Researcher: The target is an AraC effector-binding domain-containing protein: MSYEVTEVDLPERPAAVVRGHVAHDGIPAFLGGAFSAVIAAVGPRGLGPAGPAFARYRVADDGGWDIEAGFSLLAPLVGGDGEVEATTLPAGLAARTLHVGDYGMLGEAYAAVTAWLSEHDLAAAGEPWECYLDGPEVETPRTEVFFPCRPR

The starting design is a 93-residue minibinder: MEYYSPFKGLSEEELEELVEGVKKWLRRVKEELEGEERAEAIKNIVRWIAYGFKKAGALELAERIKEALVEEFGEDDEDVRRAVEAWKRVVER

A model of the two together, with the target as the first chain:
């Protein structure tokens, strides 16, 4: 798959997430539950969502995944709501690309962005995140990848 | 794998509060967002609420939210119509 990578300058954005630790095959259920939980918490407060569902992933020491999943907001969530916690999506420079299709092929998008950063003399500056532009009802989903970066 | 659902075990009163909260929230989205951002916000709200209710086995309450959305925004709102269509697909899958 061919990826067009662009440089974007992002504002800091308030967000609300659910954090979890799951095995690889537990990711779809975790994300669905997390997105629903965040919606249930921020909706009655009039806080959002202000953008697509997103997730940030870290490989854990045990080979599983540490994930935070949720939505950016119109205004900050003050305090928590059960498992829903306030956070932010970082401001600054990021590399952005669009992946269309199977989530199992997202590794190709990350590889393309990493190569692009190297070619443009940019270094990673934080954890990447994915924005899910489509939901479970869509057969060929669109996924944005954001990779924070900085000049070398 | 056990599915997590924030809607499981909620009382009728808590679910009614959620319905009213969603309506208030969508009204704010209508006033504060426009264009594609408005469409995506409305669709995300409807999609993930429907998903959560489906997974909790509470589809009757999901239908109440859908009816409230149509009542609040009317049939002429293009973003609401598209969100209701996405809702149907979420429920049917």

How does it sit?

Modeller: All structures and outcomes here are computed predictions, not laboratory measurements. The binder's helix 2 lays Trp48 against target Phe35, Phe71 and Pro136. Helix 1 rests Trp25 on the target stretch from Ile39 to Pro49, while helix 4 meets target Glu137.

Researcher: What do W25F and I49V do?

Modeller: The calculation disfavors them, giving no reliable placement. Binder Trp25 donates a hydrogen bond to target Gly48's backbone, which phenylalanine's ring cannot do. Valine also shortens binder Ile49, which touches target Ile39. Either could matter.

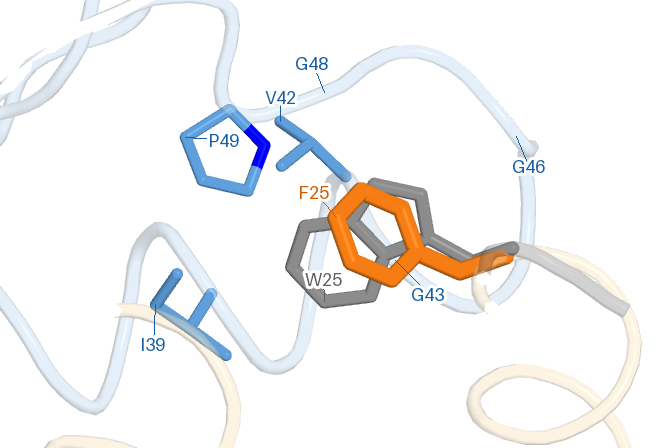
W25F overlaid on the earlier pose near target Ile39 and Gly48, with the old side chain gray, the new orange and target residues blue. Here and below, any dashes link polar atoms that lie close in one sampled model; the text follows the consensus of the predictions, so the two can differ.

Researcher: And F7S, R28W and R93Y?

Modeller: This mutant is disfavored, its position uncertain. Binder Phe7 touches target Ala40, while binder Arg28 and Arg93 hydrogen-bond to the target backbone at Gly46 and Pro136. Serine offers less packing surface, and rigid rings may not reproduce those bonds.

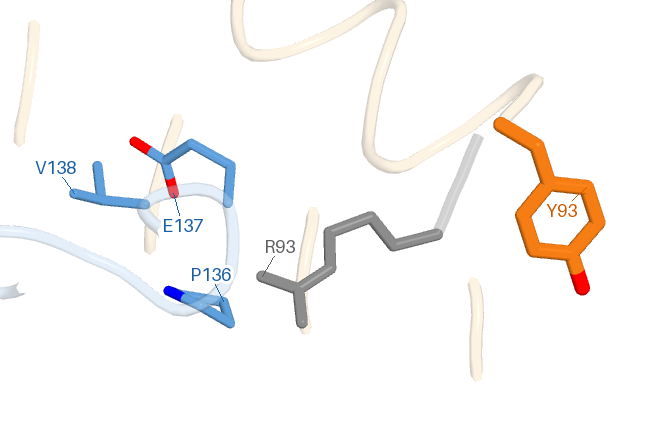
R93Y overlaid on the earlier pose near target Pro136 and Glu137.

Researcher: What about R89Y and V90N in helix 4?

Modeller: They are disfavored, with no dependable pose. Both original residues lean on target Glu137, so removing a positive charge and a nonpolar contact beside that acid may be costly.

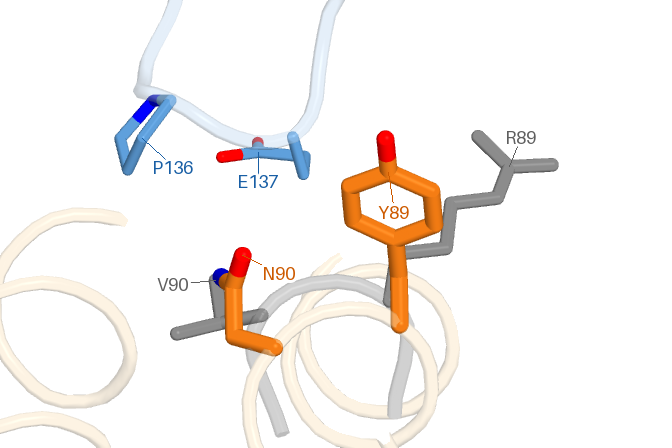
R89Y and V90N overlaid on the earlier pose near target Pro136 and Glu137.

Researcher: How do P6H and W48L fare?

Modeller: The calculation disfavors the pair and cannot place it confidently. Binder Pro6, in a loop, touches target Ser36 and Ala37. Leucine probably covers target Phe35 and Phe71 less fully than binder Trp48, though its effect is not isolated.

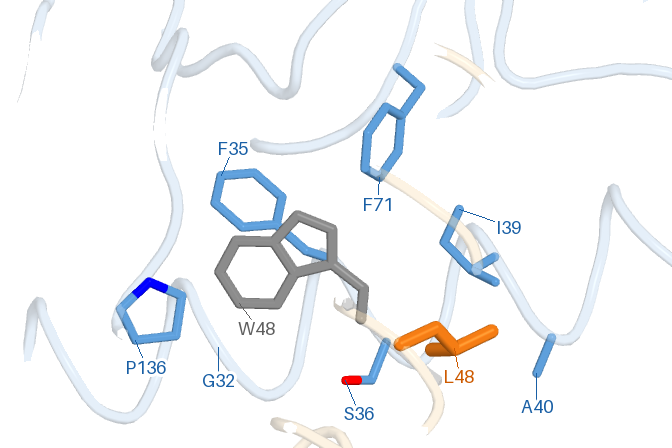
W48L overlaid on the earlier pose near target Phe35, Phe71 and Pro136.

Researcher: What of G21P, I49Y and Y51L?

Modeller: They are disfavored, and the docking is unresolved. Proline may distort helix 1 near target Gly43, tyrosine may crowd target Ile39, and leucine removes the ring that lies on target Gly32 and Pro136.

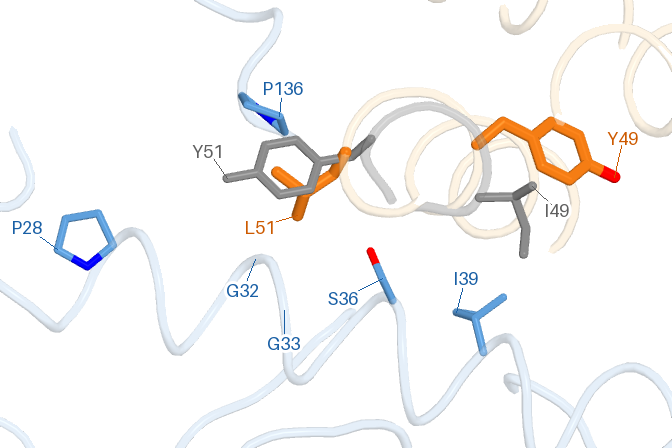
I49Y and Y51L overlaid on the earlier pose near target Gly32, Ile39 and Pro136.

Researcher: And R28W with R47H?

Modeller: That pairing is disfavored, without a trustworthy pose. Binder Arg47 forms a salt bridge with target Glu137, which the shorter, mostly neutral histidine is unlikely to keep. Binder Arg28's bond to target Gly46 is also at risk.

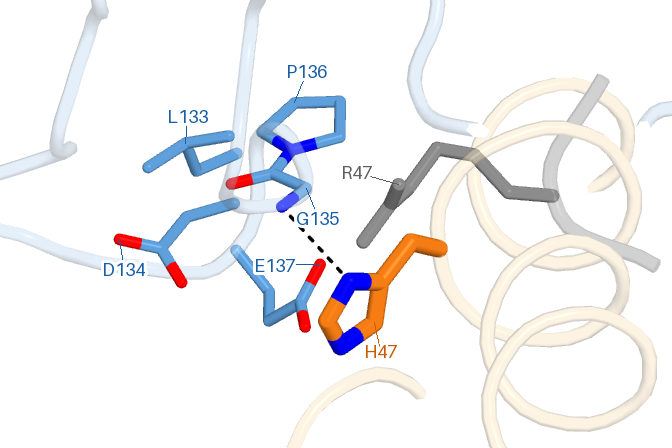
R47H beside target Asp134, Pro136 and Glu137.

Researcher: How about W48K with R93Y?

Modeller: The calculation disfavors this mutant, leaving its placement unclear. Lysine brings charge to the target's Phe35 and Phe71 patch, where burying it is probably costly. Tyrosine may also forfeit binder Arg93's bond to target Pro136.

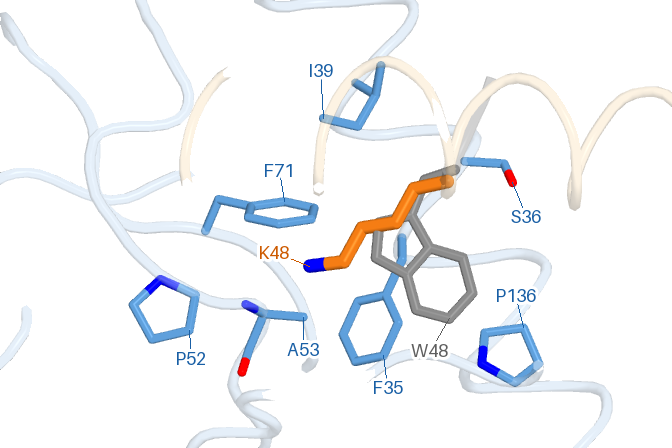
W48K overlaid on the earlier pose near target Phe35, Ile39 and Phe71.

Researcher: What happens with W25Q and N44L?

Modeller: They are disfavored, and no firm pose emerges. Glutamine lacks binder Trp25's broad packing face. Binder Asn44, in helix 2, hydrogen-bonds to target Gly51's backbone, which leucine's side chain cannot do. Both losses may contribute.

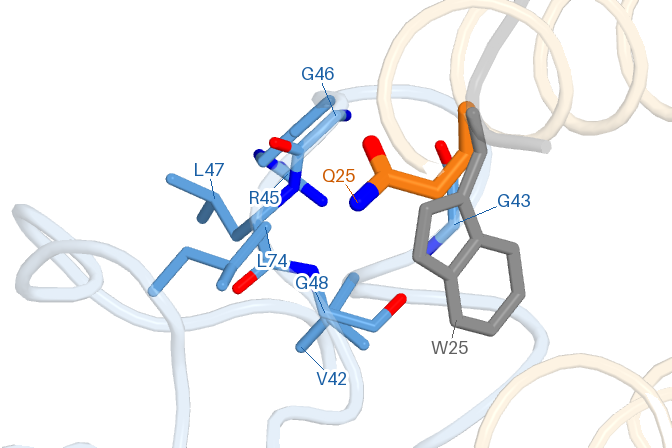
W25Q overlaid on the earlier pose near target Gly43, Gly46 and Gly48.

Researcher: And G21M, R47K and Y51T?

Modeller: These are disfavored, so the start remains the running best. With the pose uncertain, explanations are tentative. Lysine keeps the charge but may not reach target Glu137, threonine offers target Gly32 and Pro136 less surface, and methionine adds bulk near target Gly43.

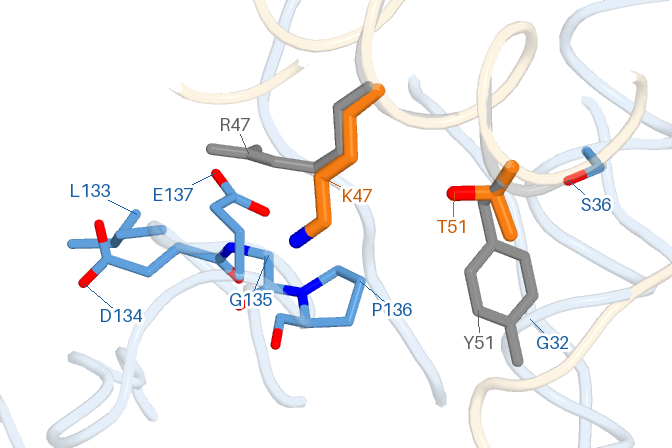
R47K and Y51T overlaid on the earlier pose near target Gly32, Pro136 and Glu137.

Researcher: What about M1S, W25T and E40Q?

Modeller: The calculation strongly favors them, and all three carry forward into the running best. Binder Thr25 trades tryptophan's broad packing for hydrogen bonds to the target backbone at Gly43 and Gly46, plausibly accessible because glycine has no side chain. In helix 2, binder Glu40 only grazes target Leu133, whereas its neutral replacement bonds to that residue's backbone and packs against target Gly51 and Pro52.

Binder Ser1 gives up methionine's contact with target Gly26, while binder Leu33 and Ala41 gain contact with target Ala50. No single mutation can take the credit.

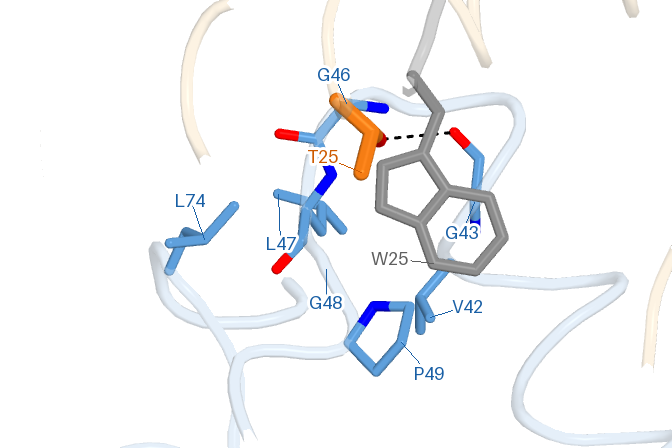
W25T beside target Gly43, Gly46 and Gly48.

Researcher: From there, what do G21W, W48L and V90Y do?

Modeller: They are strongly disfavored, with no reliable placement. Binder Gly21 skims target Gly43 and Pro44, and binder Val90 skims target Pro136 and Glu137, so large rings may not fit. Leucine also shrinks binder Trp48, which here covers target Phe35 and Ile39.

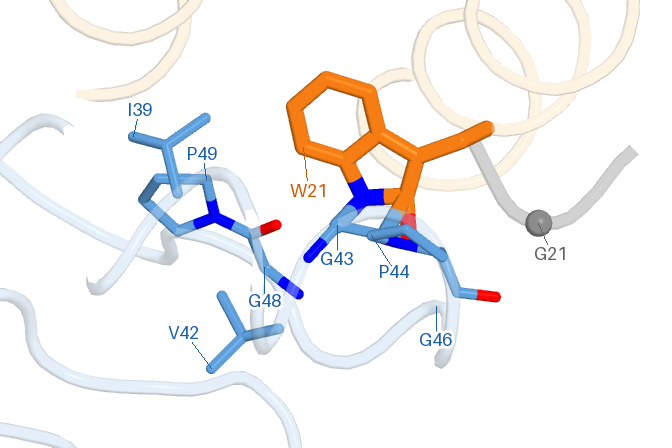
G21W beside target Gly43, Pro44 and Gly46.

Researcher: And L33Y with E37L?

Modeller: The calculation disfavors them by a wide margin and leaves the pose in doubt. Binder loop residue Leu33 nestles against target Ala50 and Leu74, where tyrosine may be too bulky. Binder Glu37 hardly meets the target, so contacts say little about its replacement.

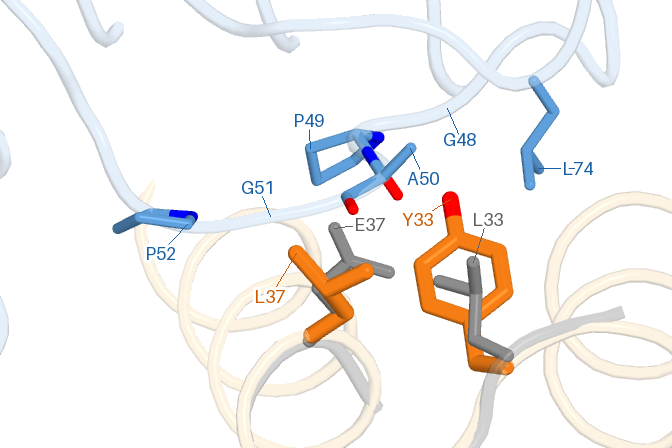
L33Y and E37L overlaid on the earlier pose near target Ala50, Gly51 and Leu74.

Researcher: How do G21S and A86K fare?

Modeller: This mutant is heavily disfavored and cannot be placed with confidence. Serine adds little bulk near target Gly43, and lysine might seem to suit target Glu137, which binder Ala86 touches. The contacts do not explain so large a drop.

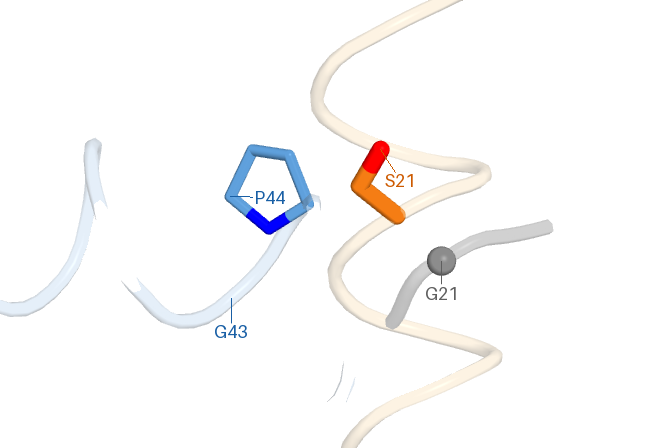
G21S beside target Gly43 and Pro44.

Researcher: What of K24W and T25Y?

Modeller: They are strongly disfavored. Binder Trp24 keeps lysine's contact with target Gly46 and adds target Arg45. Binder Tyr25 lies on target Gly48 and Pro49 but loses threonine's hydrogen bonds, and binder Gln40 loses its bond to target Leu133. The new packing apparently fails to compensate, though either mutation could be responsible.

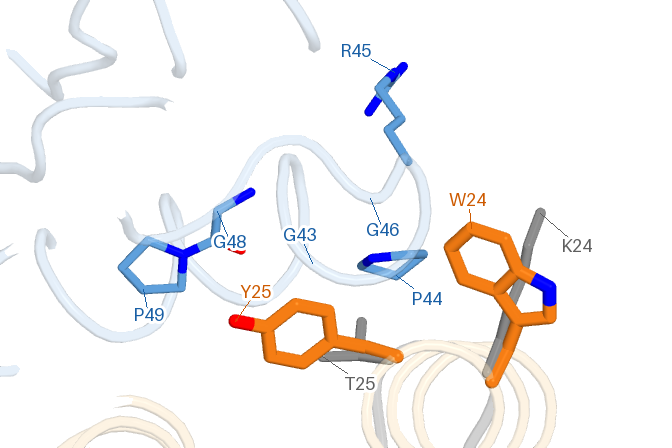
K24W and T25Y near target Arg45, Gly46 and Pro49, with the old binder overlaid on the new pose.

Researcher: And T25F with A86L?

Modeller: The calculation favors this pair, and both join the running best. Binder Phe25 gives up threonine's hydrogen bonds but spreads over target Gly46 through Ala50 and Leu74, a surface that plausibly suits a flat nonpolar ring. Binder Leu86 touches target Glu137, as alanine does.

The pose shifts: binder Phe7 reaches target Ile39 and binder Asn44 bonds to target Pro49's backbone, while binder Gln40 leaves target Leu133. Since phenylalanine at 25 is disfavored alongside I49V in the starting design, its surroundings seem to matter.

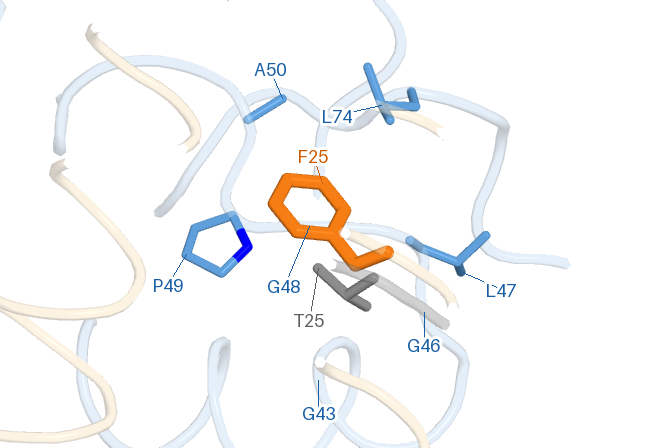
T25F beside target Gly46, Pro49, Ala50 and Leu74.

Researcher: What happens with F25I, E37D and L86Y?

Modeller: They are disfavored, so the running best stands. Binder Ile25 touches target Gly43, Gly46 and Gly48 but lacks the ring's reach to target Pro49, Ala50 and Leu74. Binder Asp37 loses glutamate's salt bridge to target Arg13, perhaps because it is shorter, while binder Tyr86 still meets target Glu137. Binder Asn44 also loses its bonds to target Pro49 and Ala50.

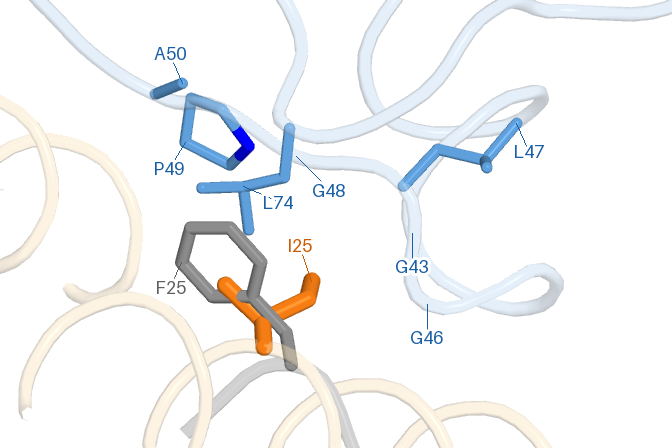
F25I beside target Gly43, Gly48, Pro49 and Leu74.

Researcher: Which design comes out best overall?

Modeller: The one carrying M1S, W25F, E40Q and A86L, strongly favored over the start and with a confidently predicted interface: SEYYSPFKGLSEEELEELVEGVKKFLRRVKEELEGEERAQAIKNIVRWIAYGFKKAGALELAERIKEALVEEFGEDDEDVRRAVELWKRVVER

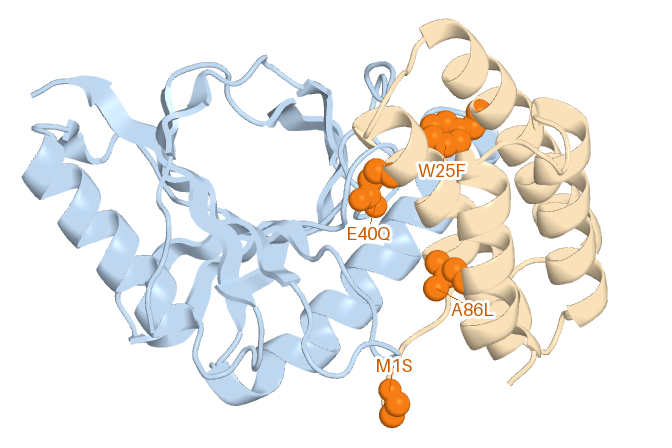
The final complex, target pale blue and binder pale orange, with side chains changed from the start as orange spheres.

Researcher: What does this target want from a binder?

Modeller: The predictions favor a nonpolar core bordered by polar contacts. In the core, binder Trp48 supplies a large ring for target Phe35, Ile39, Ala53 and Phe71, with hydrophobic binder Ile49 and Phe7 also on target Ile39. Binder position 25 covers the target's glycine-rich loop, with phenylalanine in the best design and hydrogen-bonding threonine as an alternative.

Around that, they favor hydrogen-bond donors for the target backbone at binder Arg28 and Asn44, neutral binder Gln40 by target Pro52, and complementary charges: binder Glu37 with target Arg13, and binder Lys43 with target Asp134. Aliphatic binder Leu86 and Val90 rest on target Glu137.

They disfavor mutants that shrink or charge binder Trp48, enlarge binder Gly21, resize binder Ile49, or replace binder Arg28, Asn44 or Arg47. Every mutant combines mutations, so each of these preferences is an inference.